# Side-chain replacements in a nanobody against a STAS/SEC14 domain protein

The starting design was a 123-residue nanobody modelled against a STAS/SEC14 domain-containing protein from Sphingomonadales.

Target sequence: MKGLQGTMTAKFDINHYPDDGLLLITMSGFFEIADIEAFAVARDAAHTELKCGPNQHLTLVDITQMSIQKQDAVAEFQRILSNPKTASKRIAFVVPRSLARGQIQRAAQGRNAEYFETIAEAEEWLISGVRK

Starting nanobody: QVQLQESGGGLVQAGGSLRLSCAASGQTSSLYVMGWFRQAPGKEREFVALIYLSDGSTYYADSVQGRFTISRDNAETTVYLQMNSLKPEDTAVYYCAANSHSHLRLRRRDNYWGQGTQVTVSS

Structure prediction before any mutation:
């Protein structure tokens, strides 16, 4: 689909905050397998810097600028997200409305994950643990 | 750097209204989100409301939903908090906050903060 927002080039940014037990991730564009592998390495490194065990940190993932991904990319994201050693206590995805139903829900199956249209809603759930 | 200056606090009777202002100065073009927090004596600072400067969308704490309205003046990078149907439990110092990133609540030490303005609601 031509004319959609965002870049076709895969981009990601990961900020880690050990003092708050927090990962902030932004992703955009269209990910090939090599891009996903690079992301996984960077995420694992950021998790290591948090100095925490599994289920002890919060993650906000802003994917509002992410393109629809190929099925093999979705499967690779699912494999990465299923790793219990790096799992978040809560992971909130901020998704464009067009992606809310499909790909990320499949990729995040089995995680303590919730999906939001806005960052403000995601922040609320990450802080409180209560979906509004 | 950004400086925030609150104004409009005061003493008001329960059921009354008050309008707070927060003027931002300095490098305000970098700001993404602004909002209000409040702190009652002996309590932790708590979130009240926020507004995203790009599209004007807003979000409110449950305790103020329907009574308070946050708004902005794009020309001056000023946000307002219209507080209606005030209750004694709204008594607090109200702080303006701003952030160049989108996460006003998750990492509050990254925020720019104002000095606060006192709101006192008498019964």
């Amino acid at each position: 689909m031509k004319g959609l927002q965002g870049t076709m080039t895969a981009k990601f940014d990961i900020n880690h905050y050990p003092d708050d037990g927090l990962l902030l991730i932004t992703m955009s564009g269209f990910f090939e397998i090599a891009d996903i592998e690079a992301f996984a390495v960077a995420r694992d490194a950021a998790h290591t810097e948090l100095k925490c065990g599994p289920n002890q940190h919060l993650t906000l993932v802003d994917i509002t600028q992410m393109s629809i991904q190929k099925q093999d990319a979705v499967a690779e994201f699912q494999r990465i997200l299923s790793n219990p050693k790096t799992a978040s206590k809560r992971i909130a995805f901020v998704v464009p409305r067009s992606l809310a139903r499909g790909q990320i829900q499949r990729a995040a199956q089995g995680r303590n994950a919730e999906y939001f249209e806005t960052i403000a809603e995601a922040e609320e759930w990450l802080i409180s643990g209560v979906r509004k | 750097q950004v400086q925030l200056q609150e104004s409009g606090g005061g003493l008001v009777q329960a059921g009354g209204s008050l309008r707070l202002s927060c003027a931002a100065s300095g490098q305000t073009s970098s700001l993404y989100v602004m909002g209000w927090f409040r702190q009652a004596p002996g309590k932790e600072r708590e979130f009240v409301a926020l507004i995203y400067l790009s599209d004007g969308s807003t979000y409110y704490a449950d305790s103020v939903q329907g009574r308070f309205t946050i708004s902005r003046d794009n020309a001056e990078t000023t946000v307002y908090l219209q507080m209606n149907s005030l209750k004694p439990e709204d008594t607090a110092v109200y702080y303006c906050a701003a952030n160049s990133h989108s996460h006003l609540r998750l990492r509050r030490r990254d925020n720019y903060w104002g000095q606060g303005t006192q709101v006192t609601v008498s019964s």

All structures and effects here came from computational prediction, with nothing measured. Numbering runs sequentially along each chain, not by an antibody scheme.

The binder's CDR3 loop lay against a target helix bearing Glu123, Glu124 and Ile127, reaching across neighbouring strands to target Asp20. CDR2 rested around target Ala120, and the binder's framework Asp62 paired with target Lys132. Each variant was built from, and compared with, the best design so far, called the working design.

## Leucine 50 to tyrosine, leucine 106 to methionine

Binder Leu50 touched target Ala120, while Leu106 nestled among target Leu22, Leu60, Glu123, Leu126 and Ile127. With tyrosine and methionine in their places, predicted binding was far weaker. No reliable pose emerged, leaving open whether the larger ring or the more flexible chain mattered.

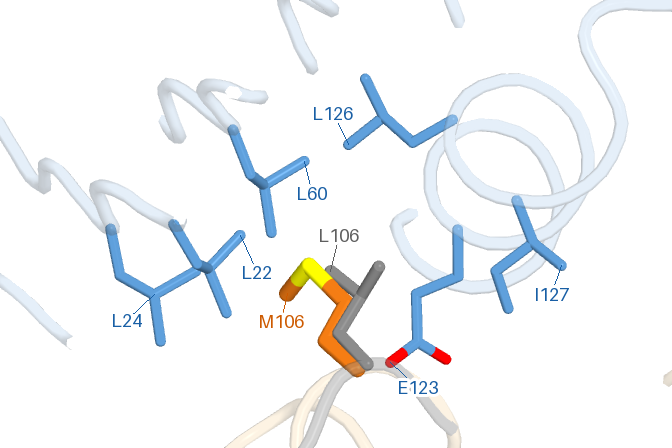
Leucine 106 (gray) to methionine (orange), overlaid on the earlier pose, with target residues including Leu22, Leu60 and Ile127 in blue. Dashes in these pictures mark polar contacts in a single prediction; the text follows the consensus of the predictions, so the two can differ.

## Histidine 103 to leucine, leucine 104 to phenylalanine

Binder His103 rested on target Leu24, and the backbone of Leu104 hydrogen-bonded to target Glu123. Installing leucine and phenylalanine was predicted to diminish binding greatly. The nanobody shifted: Leu103 took over the backbone bond, Phe104 found no lasting partner, and CDR2 lost contacts with target Ala120. The loop had apparently slipped out of register.

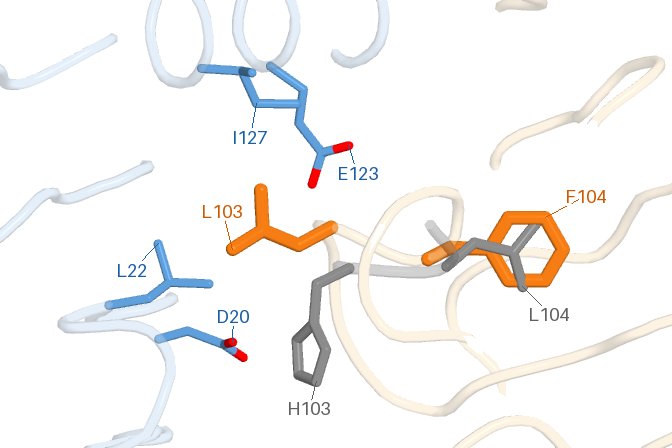
Histidine 103 to leucine and leucine 104 to phenylalanine near target Asp20, Leu22, Glu123 and Ile127, with the old binder overlaid on the new pose.

## Histidine 103 to leucine, arginine 109 to lysine

Leucine again replaced His103 beside target Leu24, and lysine replaced Arg109, which formed a salt bridge with target Asp20. This pair was predicted to be harmful. Leu103 turned to target Leu22 and Glu123, while Lys109 only grazed target Asp19. Positive charge alone did not preserve the bridge, perhaps because lysine lacks arginine's reach.

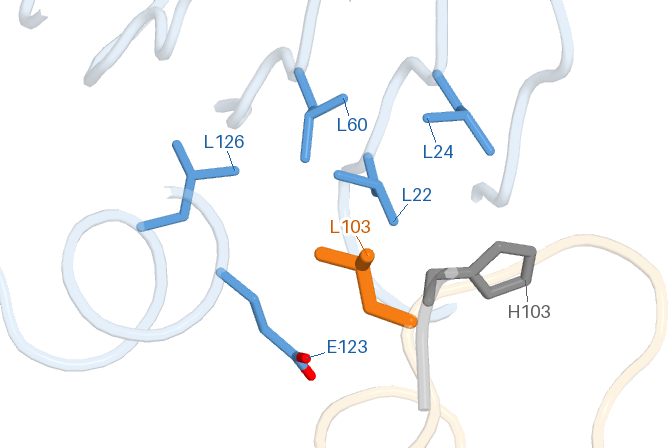
Histidine 103 to leucine, with target Leu22, Leu24 and Glu123.

## Serine 102 to alanine, leucine 106 to tyrosine

Binder Ser102, against target Ile119, became alanine, and Leu106, in the target's leucine-rich patch, became tyrosine. Predicted binding was much weaker. In a shifted pose, Tyr106 retained only target Ile127 and lost the backbone bond to Glu123, while Ala102 made glancing contact. The long, polar-tipped ring may have fitted the patch poorly.

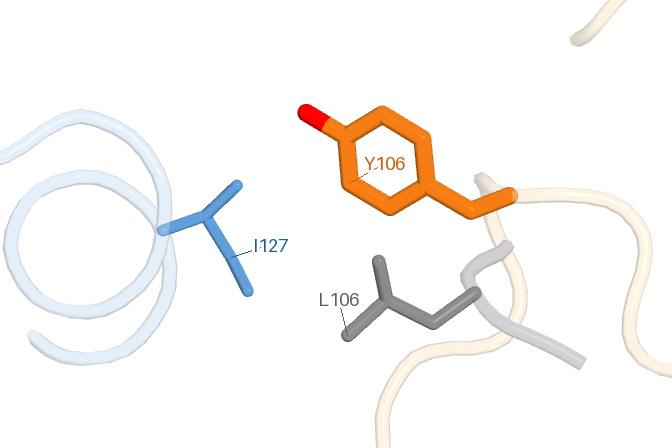
Leucine 106 to tyrosine beside target Ile127, with the old binder overlaid on the new pose.

## Arginine 105 to histidine, arginine 107 to leucine

Binder Arg105 lay along the target helix and paired with its Glu124; Arg107 touched target Tyr17 and paired with Asp20. Histidine and leucine here were predicted to be very harmful. The nanobody could not be placed confidently, so the loss of positive charge facing an acidic surface was only a possible cause.

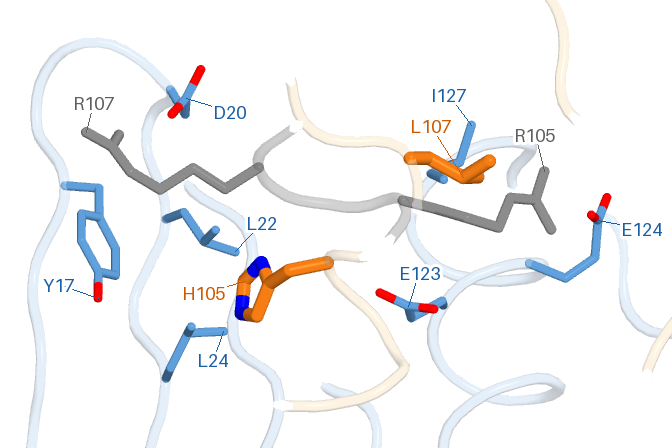
Arginine 105 to histidine and arginine 107 to leucine, overlaid on the earlier pose near target Tyr17, Asp20 and Glu124.

## Serine 102 to arginine, arginine 105 to leucine

Arginine replaced Ser102 beside target Ile119, and leucine replaced Arg105, the partner of target Glu124. Together they were predicted to boost binding, and this variant became the working design.

Arg102 kept the Ile119 contact, reached target Thr26 and formed a salt bridge with target Asp62. Leu105 lay against target Ala120, Glu123 and Glu124, preserving the backbone bond to Glu123. Plausibly the new bridge outweighed the one surrendered, while leucine still covered the helix, though neither replacement was tested alone.

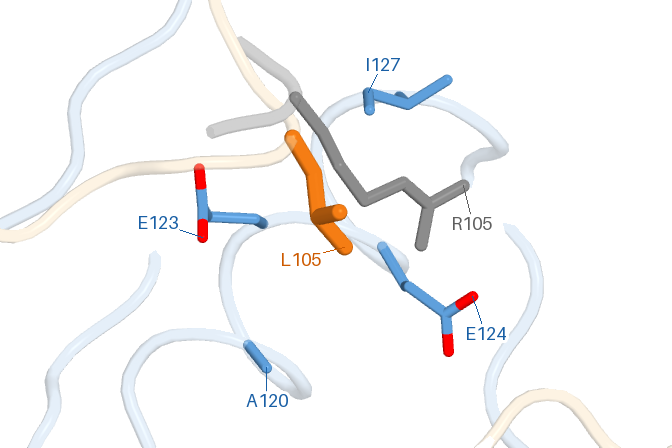
Arginine 105 to leucine, with target Ala120, Glu123, Glu124 and Ile127.

## Tyrosine 59 to arginine, leucine 106 to phenylalanine

Binder Tyr59 covered target Ala120 and Glu121 and hydrogen-bonded to Glu124, while Leu106 occupied the hydrophobic patch. Exchanging them for arginine and phenylalanine left predicted binding far weaker. Although arginine might seem suited to nearby glutamates, there was no dependable pose to explain the result.

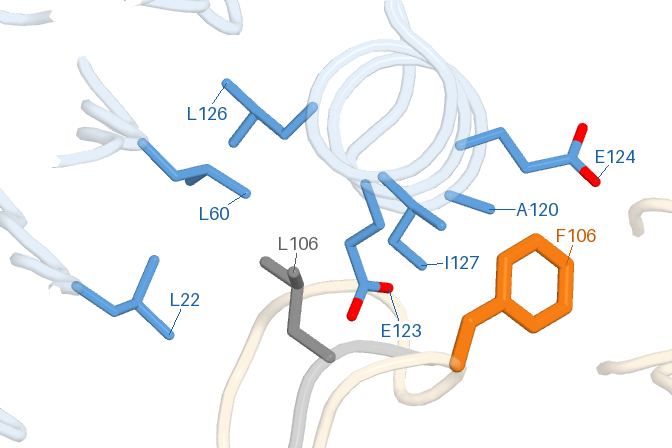
Leucine 106 to phenylalanine, overlaid on the earlier pose near target Leu22, Leu60 and Ile127.

## Leucine 106 to threonine, arginine 107 to tyrosine

Threonine replaced Leu106 against target Leu22, Leu126 and Ile127. Tyrosine replaced Arg107, which now bridged to target Asp19 and Asp20. The combination was predicted to diminish binding sharply, and its placement was uncertain. Losing both hydrophobic bulk and a complementary charge may have been responsible.

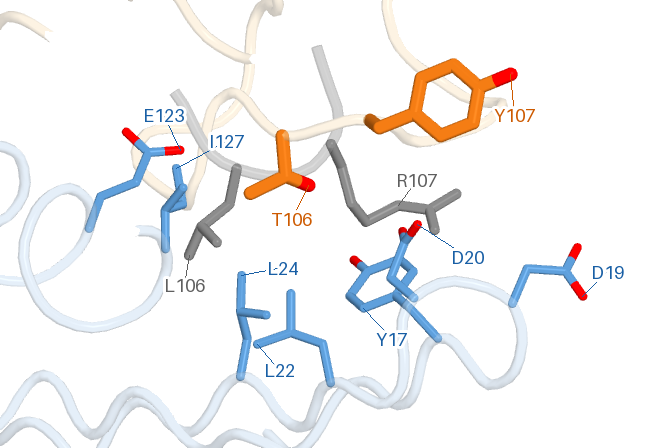
Leucine 106 to threonine and arginine 107 to tyrosine, with target Asp19, Asp20, Leu22 and Ile127.

## Tyrosine 52 to leucine, leucine 106 to phenylalanine

Binder Tyr52 touched target Ile119 and hydrogen-bonded to the backbone of target Ala120. It became leucine, while Leu106 in the patch became phenylalanine. Predicted binding was much weaker, with no trustworthy pose. Leucine's side chain cannot make that hydrogen bond, but any cost was inseparable from that of the ring at 106.

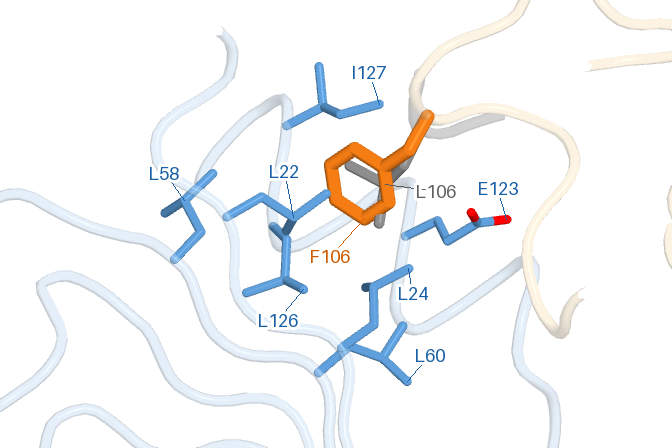
Leucine 106 to phenylalanine, with target Leu22, Leu60, Leu126 and Ile127.

## Tyrosine 52 to aspartate, leucine 104 to isoleucine

Aspartate replaced Tyr52, bonded to target Ala120, and isoleucine replaced Leu104, whose backbone bonded to target Glu123. These replacements were predicted to be harmful. Ile104 kept its backbone bond, but Asp52 made no consistent contact. Aspartate was probably too short, and its charge ill suited to an acidic helix.

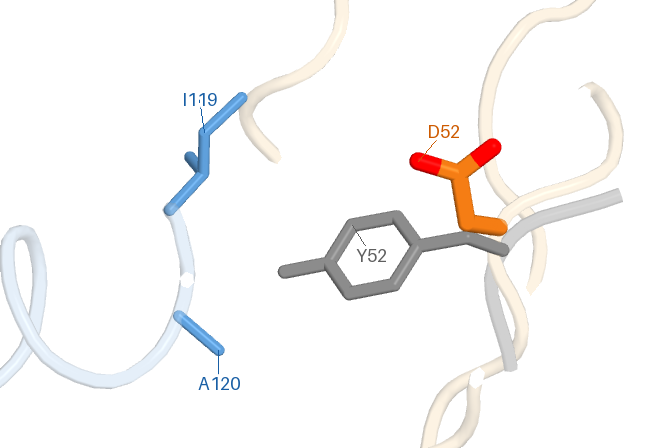
Tyrosine 52 to aspartate, with target Ile119 and Ala120.

## Leucine 105 to tryptophan, arginine 107 to tyrosine

Binder Leu105 on the target helix became tryptophan, and Arg107, paired with target Asp19 and Asp20, became tyrosine. The variant's predicted binding was far weaker. Without a credible pose, crowding at the helix and lost charge pairing remained conjectures.

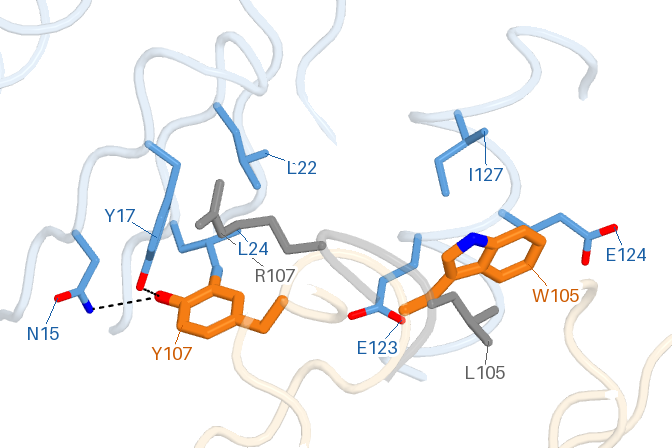
Leucine 105 to tryptophan and arginine 107 to tyrosine, with target Tyr17, Leu22, Glu123 and Glu124.

## Histidine 103 to tyrosine, arginine 107 to tyrosine

Tyrosines replaced both His103, on target Leu24, and Arg107, between target Tyr17, Leu22 and the aspartates. This was predicted to be very harmful. Tyr103 spread across target Leu24, Leu60, Ile119 and Glu123 and hydrogen-bonded to Thr26. Tyr107 kept the packing but not the salt bridges, and binder Arg109 lost its bridge to target Asp19. The missing charge pairs likely outweighed the added contact.

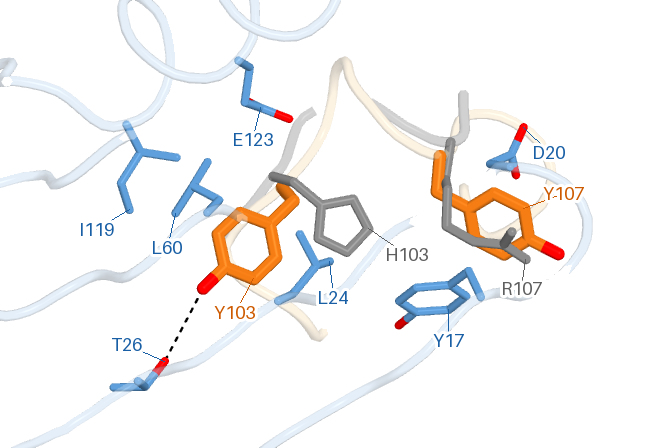
Histidine 103 to tyrosine and arginine 107 to tyrosine, with target Tyr17, Asp20, Leu24, Thr26 and Ile119.

## Leucine 50 to methionine, arginine 107 to serine

Methionine replaced Leu50 against target Ala120, and serine replaced Arg107 opposite target Asp19 and Asp20. The pair was predicted to diminish binding. Met50 still touched Ala120, while Ser107 met target Tyr17 and hydrogen-bonded to Asp20. That neutral bond seemed an incomplete substitute for salt bridges.

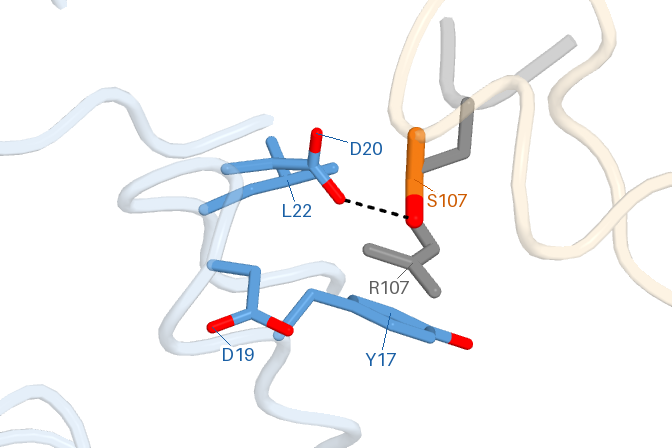
Arginine 107 to serine, with target Tyr17, Asp19, Asp20 and Leu22.

## Leucine 50 to methionine, arginine 109 to tyrosine

Binder Leu50, on target Ala120, again became methionine, while tyrosine replaced Arg109, another partner of target Asp19 and Asp20. Predicted binding was weaker. Met50 kept its contact and Tyr109 hydrogen-bonded to Asp20, but binder Arg107 lost its bridge to Asp19. Reduced charge pairing was a likely cause, although methionine could have contributed in both variants.

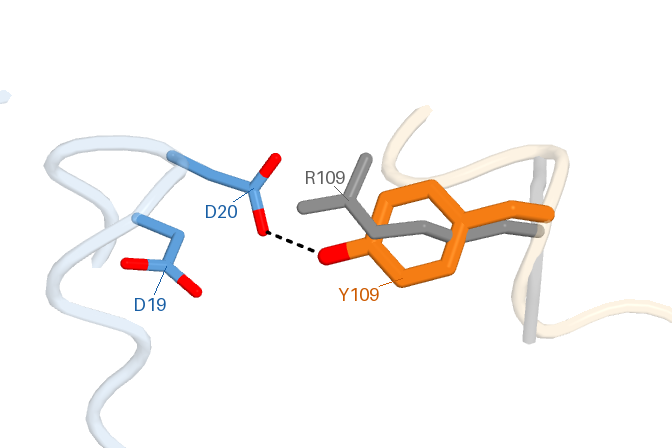
Arginine 109 to tyrosine, with target Asp19 and Asp20.

## Tyrosine 59 to phenylalanine, histidine 103 to tyrosine

Phenylalanine replaced Tyr59, which lay on the target helix and hydrogen-bonded to its Glu124. Tyrosine replaced His103 beside target Leu24. Predicted binding was stronger, and both replacements entered the working design.

Phe59 gave up the hydrogen bond but still covered target Ala120, Glu121 and Glu124. Tyr103 extended from target Leu24 to Leu60, Ile119 and Glu123, and binder Arg102 gained a hydrogen bond to target Thr26. The larger ring at 103 plausibly filled out the hydrophobic interface, a benefit that losing Arg107 may earlier have masked. Phe59 could also have contributed.

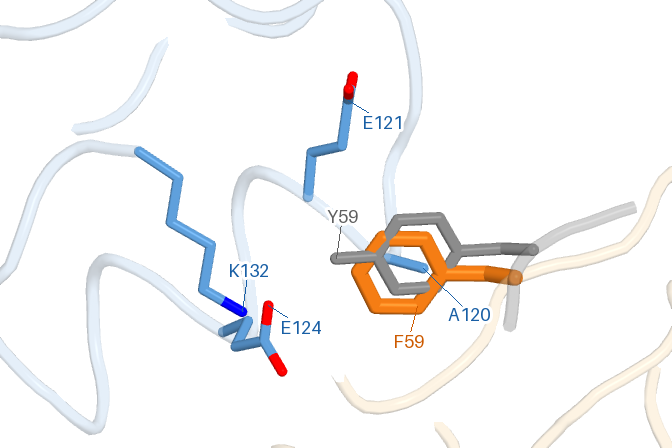
Tyrosine 59 to phenylalanine, with target Ala120, Glu121, Glu124 and Lys132.

## Leucine 104 to lysine, leucine 106 to lysine

Binder Leu104 now only brushed target Glu123, whereas Leu106 sat among the target's leucines and Ile127. Making both lysine was predicted to diminish binding greatly. No convincing pose resulted, but burying a charge in the hydrophobic patch would probably be costly, even with acidic residues nearby.

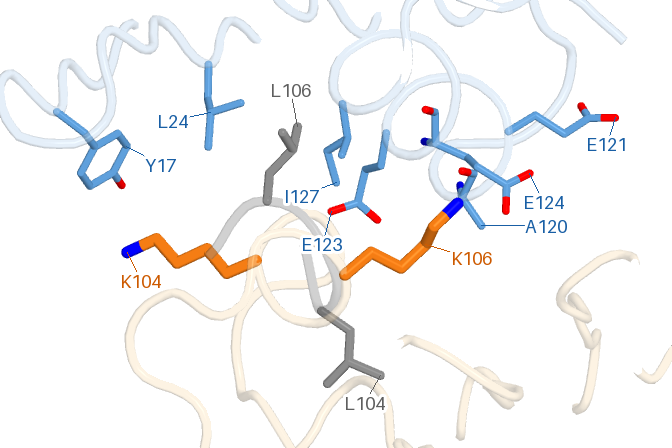
Leucine 104 to lysine and leucine 106 to lysine, overlaid on the earlier pose near target Leu24, Glu123 and Ile127.

## Leucine 106 to phenylalanine, arginine 109 to proline

Phenylalanine replaced Leu106 in the patch, and proline replaced Arg109, paired with target Asp20. Predicted binding was far weaker. Phe106 kept leucine's contacts and added target Leu24, so its contacts did not explain the drop. Pro109 had no stable partner; the lost bridge, a constrained loop or strain around the ring may have mattered.

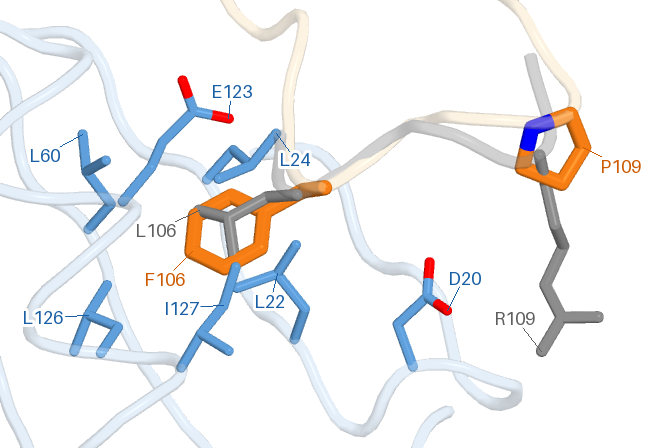
Leucine 106 to phenylalanine and arginine 109 to proline, with target Asp20, Leu22, Leu24 and Ile127.

## The final design and what the target wants

The best design carried serine 102 to arginine, arginine 105 to leucine, tyrosine 59 to phenylalanine and histidine 103 to tyrosine. Its predicted binding was far stronger than the starting design's, with a confidently modelled interface.

Final nanobody: QVQLQESGGGLVQAGGSLRLSCAASGQTSSLYVMGWFRQAPGKEREFVALIYLSDGSTFYADSVQGRFTISRDNAETTVYLQMNSLKPEDTAVYYCAANSHRYLLLRRRDNYWGQGTQVTVSS

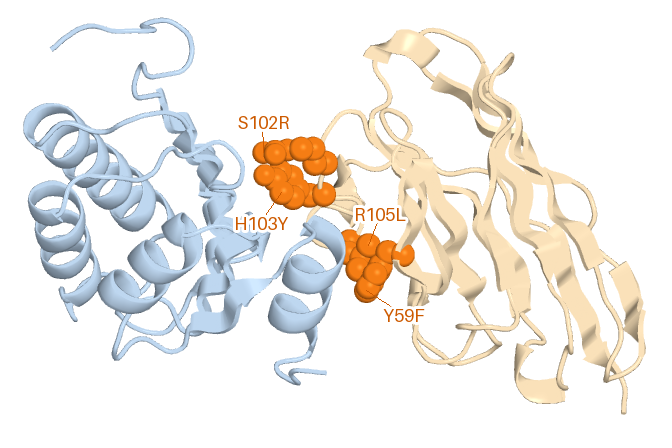
The final complex, with the target pale blue, the binder pale orange and side chains that differ from the start as orange spheres.

Because replacements came in pairs, preferences at single positions remain inferences. The predictions favored a hydrophobic centre in CDR3: leucine at 106 among target Leu22, Leu60, Leu126 and Ile127, tyrosine at 103 over target Leu24 and Ile119, and leucine at 105 along the helix, with the backbones of 105 and 106 bonded to target Glu123. Around that centre, they favored arginine at 102 facing target Asp62, and at 107 and 109 facing target Asp20. In CDR2, they favored leucine at 50, a hydrogen-bonding tyrosine at 52 and an aromatic ring at 59, all around target Ala120.

The changes to avoid, on these predictions, were replacing binder Leu106, whether with a larger, smaller, more flexible or charged residue, removing Arg107 or Arg109, and shortening Tyr52. Extra packing did not rescue variants that gave up a salt bridge to target Asp20.